User: The target is a bacterial prolyl-tRNA synthetase associated domain-containing protein.

Target sequence: MAVAEIERKVLAALDALGIAYVRYEHPPVATVEEAEKHWGGLKGTHCKNLFLRNYKGNRHYLVIAPVTRGIDLRRLNAALGEDRLSFASPERLKRWLGVEPGSVSPFGLVNDGERHVRVVCDESLRTSAFLGFHPNVNTATLEIAFADLEKFLAARGNDVRWLEL

Starting minibinder: QNKEEQFLRYLLFSFFEPLYYEIIQIIRKMNGGDEEKRKKQMELEEKLYELMQELMEEMVEKMMERRRKRQ

The two are predicted to dock like this:
Amino acid sequence: MAVAEIERKVLAALDALGIAYVRYEHPPVATVEEAEKHWGGLKGTHCKNLFLRNYKGNRHYLVIAPVTRGIDLRRLNAALGEDRLSFASPERLKRWLGVEPGSVSPFGLVNDGERHVRVVCDESLRTSAFLGFHPNVNTATLEIAFADLEKFLAARGNDVRWLEL
Amino acid sequence: QNKEEQFLRYLLFSFFEPLYYEIIQIIRKMNGGDEEKRKKQMELEEKLYELMQELMEEMVEKMMERRRKRQ
């Protein structure tokens, strides 16, 4: 699927839900100086999105947290009741979220028709008025309100857990 | 300043995450499917991720210190 079609699917899903967004277009790789030119004006919280699997590989977790959050995989493993968590492969990323490494996003849930992915959100996200996420491609970032992230997740219907990470 | 630090953390994470994926794929291929080695492999991947986070933190601190000195 072409990059434009991948992003268009995300934007269509947001439009269908009435979710407003601010779109910042940027190159995928940049120095700090170049990145500041393209999206240094984004007001919302930047997030990290980890796609993890359990030991058996039959459960997958999308972990969403502010970039300022240090994530302890051992604590997360214990909190989720898993023997061990590790990063899912690029093949699993494509299979369940339709994204490549570097473009992991909650908007990948538009590609999870089976509602297989379990979402884990850091409680500290609630302190942000706005959040920034890739629209499944690393050439843009969408800024949406926190309440609209909740609306999007609810519309997708995947299991969502809130944890203090 | 806090916004600048957050943005720098975001850029470093965006740069290192794809590299981490490439490294763990290499490690997984070297394992050759040995089940007992799989547990040790996952522990190594976990330690590597922790080291990557520590490196990014140190880089953020150094870059922010340099910016303060230029002001």
């Amino acid at each position: 699927m072409a990059v434009a079609e991948i992003e268009r699917k995300v934007l269509a899903a947001l439009d269908a839900l009435g979710i407003a967004y601010v779109r910042y277009e940027h190159p995928p790789v940049a120095t700090v100086e170049e990145a500041e030119k393209h999206w240094g004006g984004l007001k919302g919280t930047h997030c990290k999105n980890l796609f993890l699997r359990n030991y058996k590989g039959n459960r997958h977790y999308l972990v969403i947290a502010p970039v300022t959050r240090g994530i302890d995989l051992r604590r997360l493993n214990a909190a989720l009741g898993e023997d061990r968590l590790s990063f899912a492969s690029p093949e699993r990323l494509k299979r369940w979220l339709g994204v490549e490494p570097g473009s992991v996003s909650p908007f990948g849930l538009v590609n999870d028709g089976e509602r297989h992915v379990r979402v884990v959100c850091d409680e500290s996200l609630r302190t942000s008025a706005f959040l920034g996420f890739h629209p499944n491609v690393n050439t843009a970032t969408l800024e949406i309100a926190f309440a609209d992230l909740e609306k999007f997740l609810a519309a997708r219907g995947n299991d969502v857990r809130w944890l203090e990470l | 300043q806090n916004k600048e630090e957050q943005f720098l953390r975001y850029l470093l994470f965006s740069f290192f995450e794809p590299l981490y994926y490439e490294i763990i794929q290499i490690i997984r291929k070297m394992n050759g499917g040995d089940e007992e080695k799989r547990k040790k492999q996952m522990e190594l991947e976990e330690k590597l991720y922790e080291l990557m986070q520590e490196l990014m933190e140190e880089m953020v601190e150094k870059m922010m210190e340099r910016r303060r000195k230029r002001q």

Every structure and binding outcome here comes from computation, and none from measurement.

The first design makes Q6L and R66E in the binder. Gln6 packs against the target's Thr45, Val67 and Thr68 and hydrogen-bonds to its His46 backbone, while Arg66 has no lasting contact. Does this variant hold on more tightly?

Expert: Seemingly not; its predicted grip loosens. Leu6 only grazes the target, and Glu66 stays unengaged. Leucine's side chain cannot hydrogen-bond, which may explain the loss, though neither substitution is isolated.

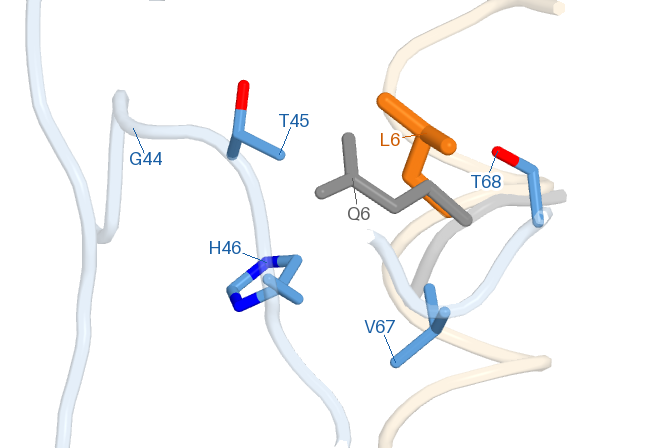
Q6L near the target's Thr45, His46, Val67 and Thr68, with the old side chain gray, the new one orange and target residues blue. Dashes in these pictures mark polar contacts in a single prediction; the text follows the consensus of the predictions, so the two can differ.

User: What verdict would you give Q6L with E17L and Y49F? Glu17 skims the target's Asn49, Gly102 and Val104, and Tyr49 rests on its Phe87.

Expert: Strongly unfavourable; predicted binding goes far down. The binder docks differently, with Leu6 on the target's Leu50, Ile71 and Leu73, Leu17 on its Pro101, and Phe49 along its Phe87 to Pro90. Losing Gln6's hydrogen bond may help unseat the first helix.

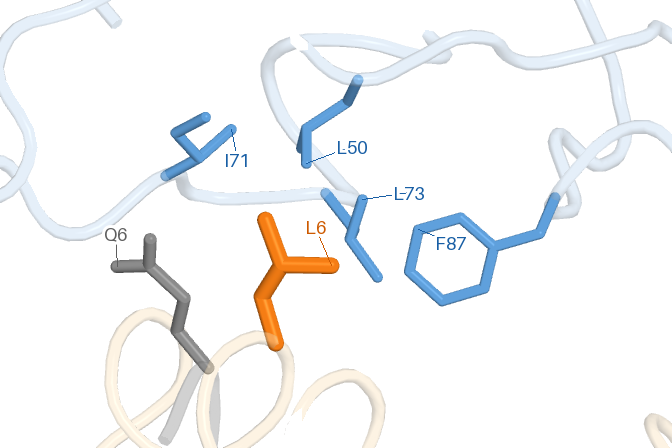
Q6L by the target's Leu50, Ile71 and Leu73, with the old binder overlaid on the new pose.

User: Would Y10F, E17M and R67W tighten or loosen the grip? Tyr10 lies against the target's Trp39, His46 and Val67 and hydrogen-bonds to its His134. Arg67 forms a salt bridge with the target's Glu36.

Expert: Loosen it greatly, by prediction, leaving no reliable binding arrangement. Phenylalanine lacks the hydroxyl for Tyr10's hydrogen bond, a plausible cause, but the other substitutions may contribute.

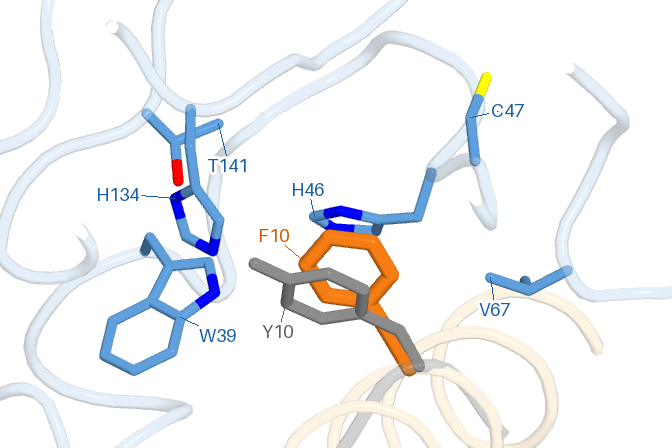
Y10F overlaid on the earlier pose, near the target's Trp39, His46, Val67 and His134.

User: How does binding shift, if at all, with F13L and R28E? Phe13 sits on the target's Lys48 and Leu50, and Arg28 hydrogen-bonds to its Phe87 backbone.

Expert: Predicted binding shifts sharply downward. The smaller Leu13 keeps the target's Lys48 but loses its Leu50. Glu28 just brushes the target's Arg53 and cannot donate the hydrogen bond arginine did. Either loss could matter.

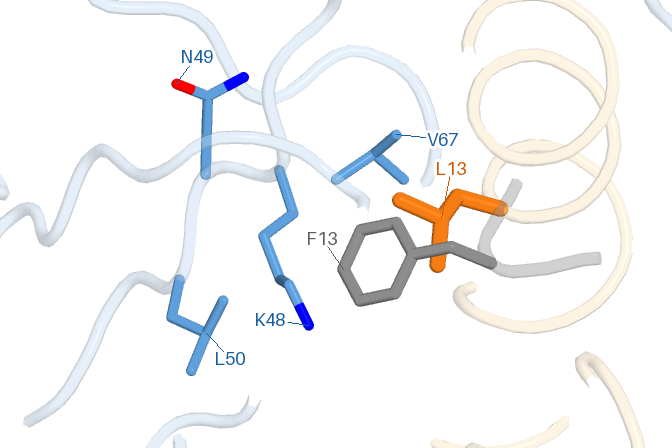
F13L beside the target's Lys48 and Leu50.

User: Are Q25E and Y49F tolerated without loss of affinity? Gln25 leans on the target's Pro90, and Tyr49 on its Phe87.

Expert: Yes, with predicted affinity about unchanged. Glu25 keeps its contact, and Phe49 adds the target's Leu50, Ile71 and Leu73, a greasy patch suited to a ring without a hydroxyl. Gln6 loses its hydrogen bond, however, perhaps offsetting that. The starting design remains the parent.

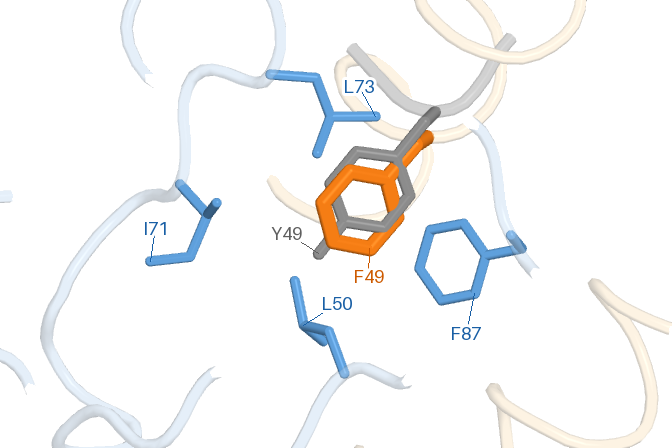
Y49F among the target's Leu50, Ile71, Leu73 and Phe87.

User: Does a design with R9F, Y20A and Q53L hold on more tightly? Arg9 lies across the target's Val67 and Thr68, Tyr20 meets its Phe87, and Gln53 hydrogen-bonds to its Ile71 backbone.

Expert: Seemingly not; the modelled grip weakens. Phe9 keeps only the target's Val67, Ala20 makes no persistent contact, and Leu53 gives up the hydrogen bond. Each position loses something, so the cost may be shared.

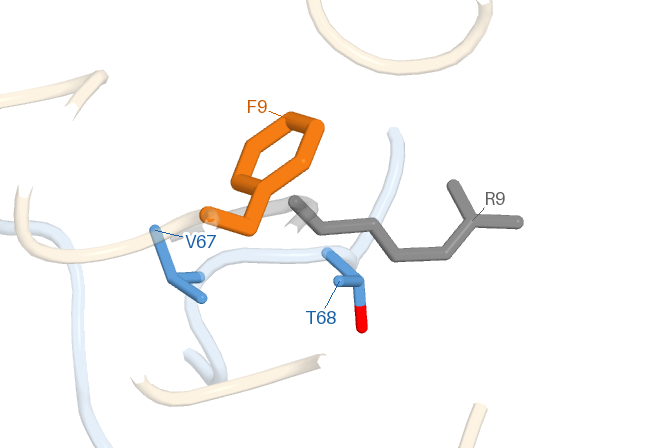
R9F next to the target's Val67 and Thr68.

User: What is your verdict on Y21D with E46Y? Tyr21 nestles among the target's Phe87, Pro90, Leu93 and Pro101, and Glu46 forms salt bridges with its Arg74 and Arg84.

Expert: Very unfavourable; predicted binding falls steeply, and no convincing complex emerges. Aspartate brings charge to a nonpolar site, while tyrosine removes the charge that matched the arginines. Either could be responsible.

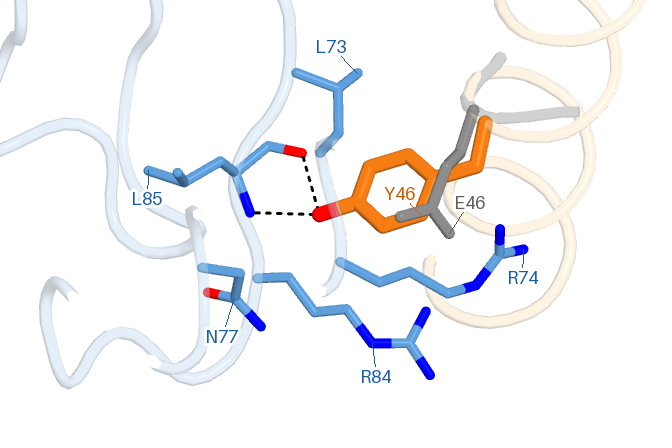
E46Y near the target's Arg74 and Arg84.

User: Would K3S, R9K and R67Y tighten or loosen the grip? Lys3 hardly reaches the target's Lys43, Arg9 covers its Val67 and Thr68, and Arg67 pairs with its Glu36.

Expert: Loosen it a great deal, in the predictions. Ser3 is unengaged, Lys9 keeps arginine's contacts, and Tyr67 trades the salt bridge for packing on the target's Trp39. Leu11 also slips off the target's Ala35. These modest changes don't explain so large a drop.

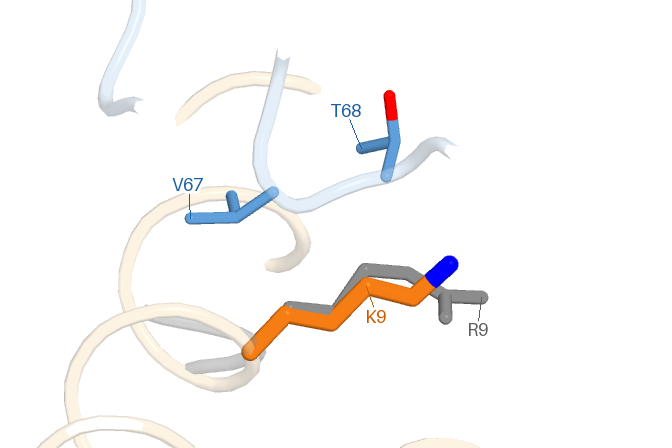
R9K beside the target's Val67 and Thr68.

User: Can you tell me how binding shifts with M42I and Y49F? Met42 packs against the target's Tyr55 and Arg84, and Tyr49 against its Phe87.

Expert: It shifts upward in the predictions, and this design becomes the parent. Ile42 keeps methionine's partners, while Phe49 touches the target's Leu50, Leu73 and Phe87. Along the first helix, Leu8 gains the target's Ala35 and Leu11 its His38. Better nonpolar packing may help, but Y49F gave no net gain alongside Q25E, so it cannot take sole credit.

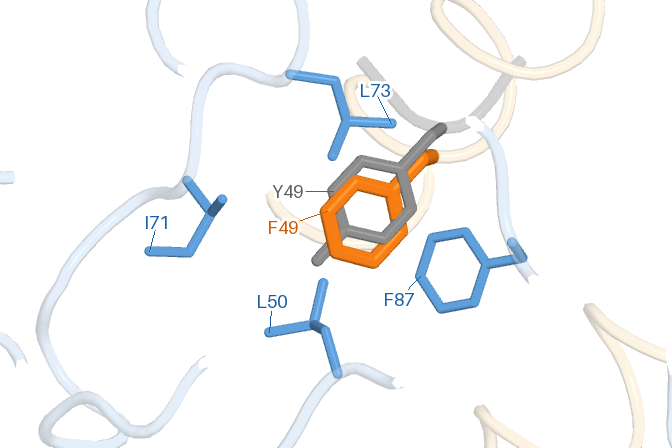
Y49F amid the target's Leu50, Leu73 and Phe87.

User: Does this parent tolerate Q1Y and Y10E without losing affinity? Gln1 has no regular partner. Tyr10 now packs among the target's His46, Val67, His134 and Thr141, hydrogen-bonding to the latter two.

Expert: No, much of the predicted affinity is lost, and the binder has no dependable placement. Y10E is the likelier cause, since glutamate replaces an enclosed ring with a shorter, charged side chain.

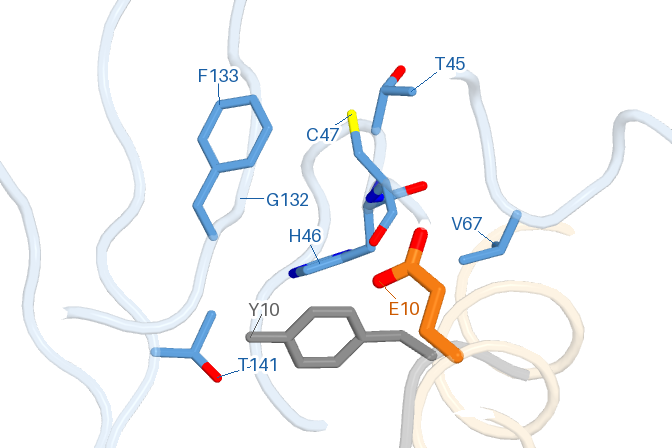
Y10E overlaid on the earlier pose, near the target's His46, Val67 and Thr141.

User: Does the E4D, Q6E and E17V variant hold on more tightly? Glu4 touches the target's Trp39 and Gly40 and pairs with its Lys43. Gln6 hydrogen-bonds to the target's His46 backbone, and Glu17 to its Gly102 backbone.

Expert: Seemingly not; the predicted grip is far looser, with no trustworthy docking. Aspartate has less reach, glutamate lacks glutamine's hydrogen-bond donor, and valine's side chain makes no hydrogen bonds. Several polar links may fail together.

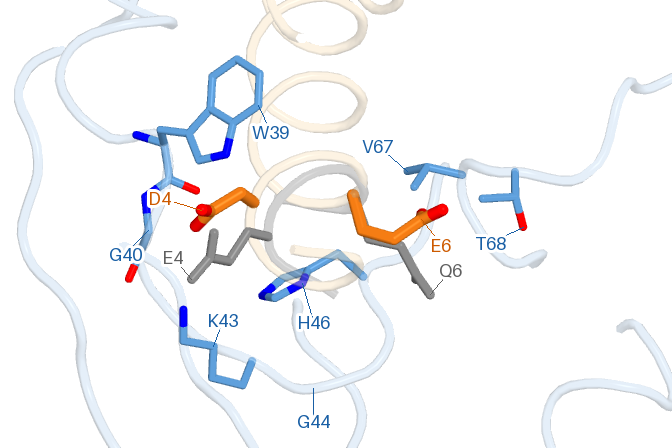
Q6E and E4D overlaid on the earlier pose, near the target's Trp39, Lys43 and His46.

User: What verdict would you give K39E with F49W? Lys39 rests on the target's Tyr55, and Phe49 on its Leu50, Leu73 and Phe87.

Expert: Strongly unfavourable; computed binding drops a long way. Glu39 keeps its contact, but Trp49 loses the target's Leu73, and Phe7 shifts off its His38 and Gly41. Tryptophan may be too bulky here, though the charge reversal could also count.

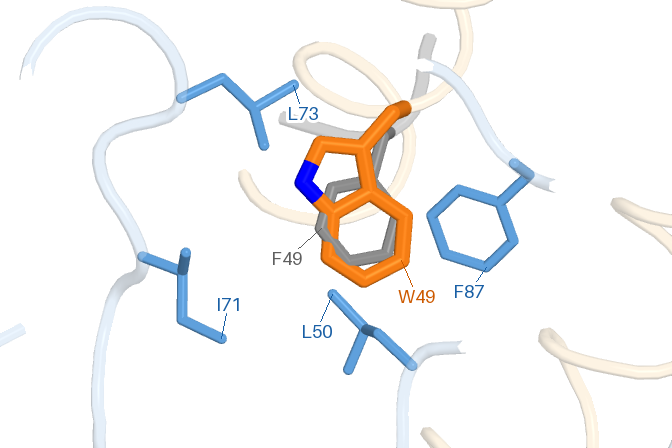
F49W by the target's Leu50, Leu73 and Phe87.

User: Would F7I, Y21W and F49Y tighten or loosen the grip? Phe7 contacts the target's Tyr24, His38, Gly41, His46 and Thr141. Tyr21 occupies the site around the target's Pro90, and Phe49 the patch by its Leu73.

Expert: Loosen it substantially, the predictions say. Ile7 reaches only the target's Ala35 and Trp39, Tyr49 loses its Leu73, and Tyr10 loses the hydrogen bond to its His134 backbone. Trp21 adds the target's Ala88 and Ser89, but extra contact need not mean better fit. Losing the ring at position 7 is one plausible cause.

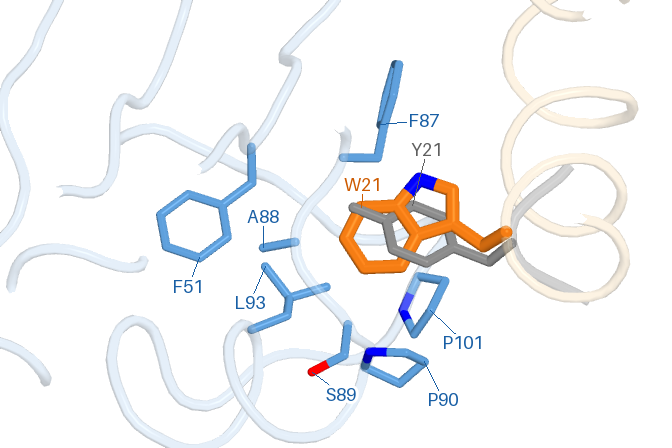
Y21W among the target's Phe87, Pro90, Leu93 and Pro101.

User: How does binding shift with P18Y, E43D and R67W? Pro18 sits against the target's Pro101 and Gly102, Glu43 skims its Arg84, and Arg67 now lies on its Trp39.

Expert: Predicted binding shifts upward, making this the new parent. Asp43 forms salt bridges with the target's Arg74 and Arg84. Trp67 spreads over the target's Val32, Glu36 and Trp39 and hydrogen-bonds to that glutamate, while Tyr18 makes only glancing contact. Charge pairing and broader packing probably help, though none is isolated, and R67W earlier appeared in a much weaker design.

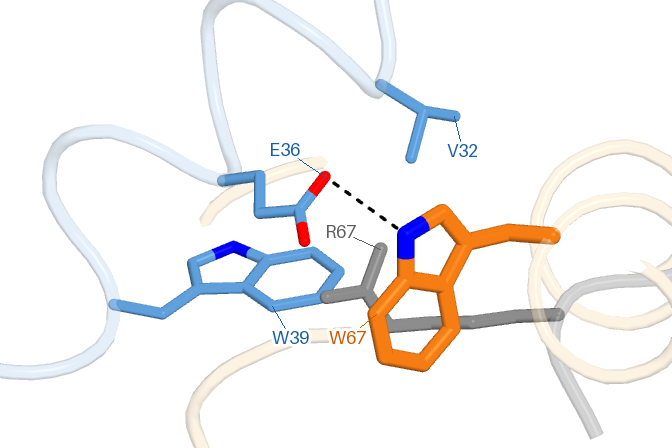
R67W beside the target's Val32, Glu36 and Trp39.

User: Are Y10F and Y21M tolerated without loss of affinity? Tyr10 still hydrogen-bonds to the target's His134 and Thr141. Tyr21 now also packs on the target's Ala88 and Ser89, hydrogen-bonding to the former's backbone.

Expert: No, predicted affinity falls heavily and the binder moves. Phe10 scarcely reaches the target's Leu50, and Met21 keeps only its Pro90. Both hydroxyls are gone, which may remove what held the helix in place.

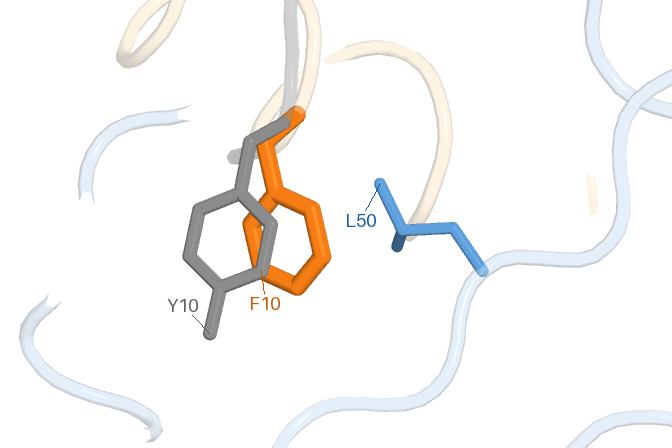
Y10F near the target's Leu50, with the old binder overlaid on the new pose.

User: Does a design with Q6V, Y21M and E50Q hold on more tightly? Gln6 now hydrogen-bonds to the target's Gly44 and His46, Tyr21 fills its usual site, and Glu50 sits near the target's like-charged Asp72.

Expert: Seemingly not; the modelled grip loosens greatly, in a different orientation. Val6 brushes the target's Lys48 and Gly70, Met21 retains only its Pro90, and Gln50 is unengaged. Any relief from repulsion seems outweighed by lost hydrogen bonds and packing.

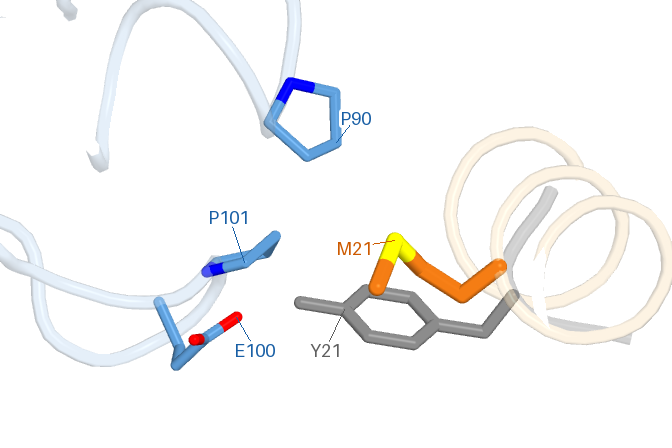
Y21M near the target's Pro90 and Pro101, with the old binder overlaid on the new pose.

User: What about Q6V and Y21M alone, replacing those same two residues but keeping Glu50?

Expert: Very unfavourable; predicted binding again plunges and the binder is displaced. Val6 lands on the target's Gly70 and Ile71, and Met21 on its Pro90 and Pro101. The loss therefore doesn't require E50Q, though the remaining two substitutions cannot be separated.

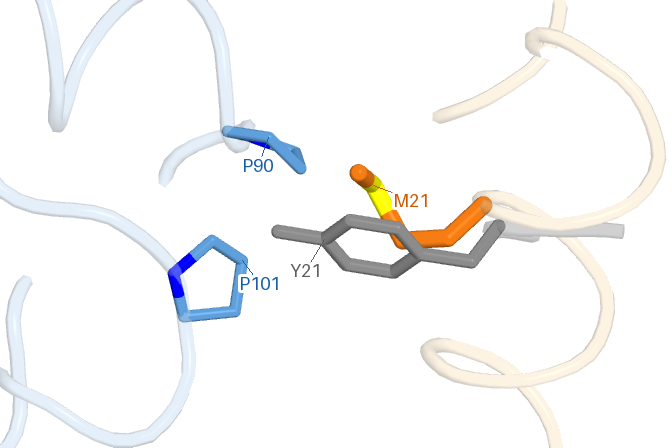
Y21M by the target's Pro90 and Pro101, with the old binder overlaid on the new pose.

User: Which design is best overall, and what does this target want?

Expert: The best carries P18Y, M42I, E43D, Y49F and R67W. It has a confidently modelled interface and is predicted to bind better than the start.

Its sequence: QNKEEQFLRYLLFSFFEYLYYEIIQIIRKMNGGDEEKRKKQIDLEEKLFELMQELMEEMVEKMMERWRKRQ

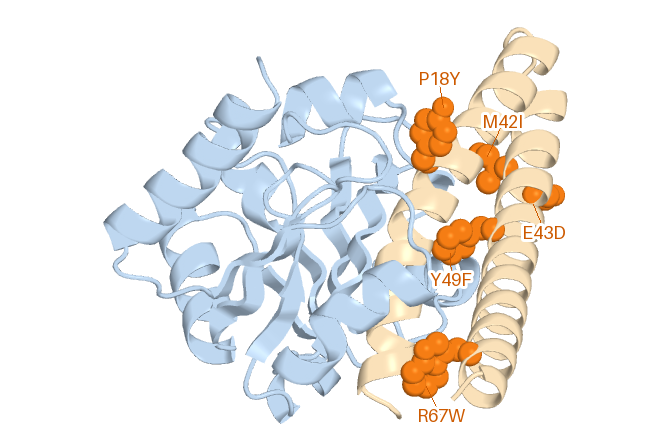
The whole final complex, with the target pale blue, the binder pale orange and side chains that differ from the start as orange spheres.

Because substitutions came in groups, each preference is an inference. On the binder's first helix, the predictions favor Gln6 for hydrogen bonds around the target's His46, Tyr10 for its His134 and Thr141, and Tyr21 for the site between its Phe87 and Pro101. They also favor keeping the rings of Phe7 and Phe13, and the backbone hydrogen bonds that Glu17 and Arg28 make to the target.

On the second helix, they favor acidic residues at 43 and 46 facing the target's Arg74 and Arg84, Ile42 against its Tyr55, Phe49 in its leucine-lined patch, and Trp67 against its Val32 and Trp39.

They disfavor swapping hydrogen-bonding residues for greasy ones, putting charge in place of either key tyrosine, and enlarging the rings at 21 or 49.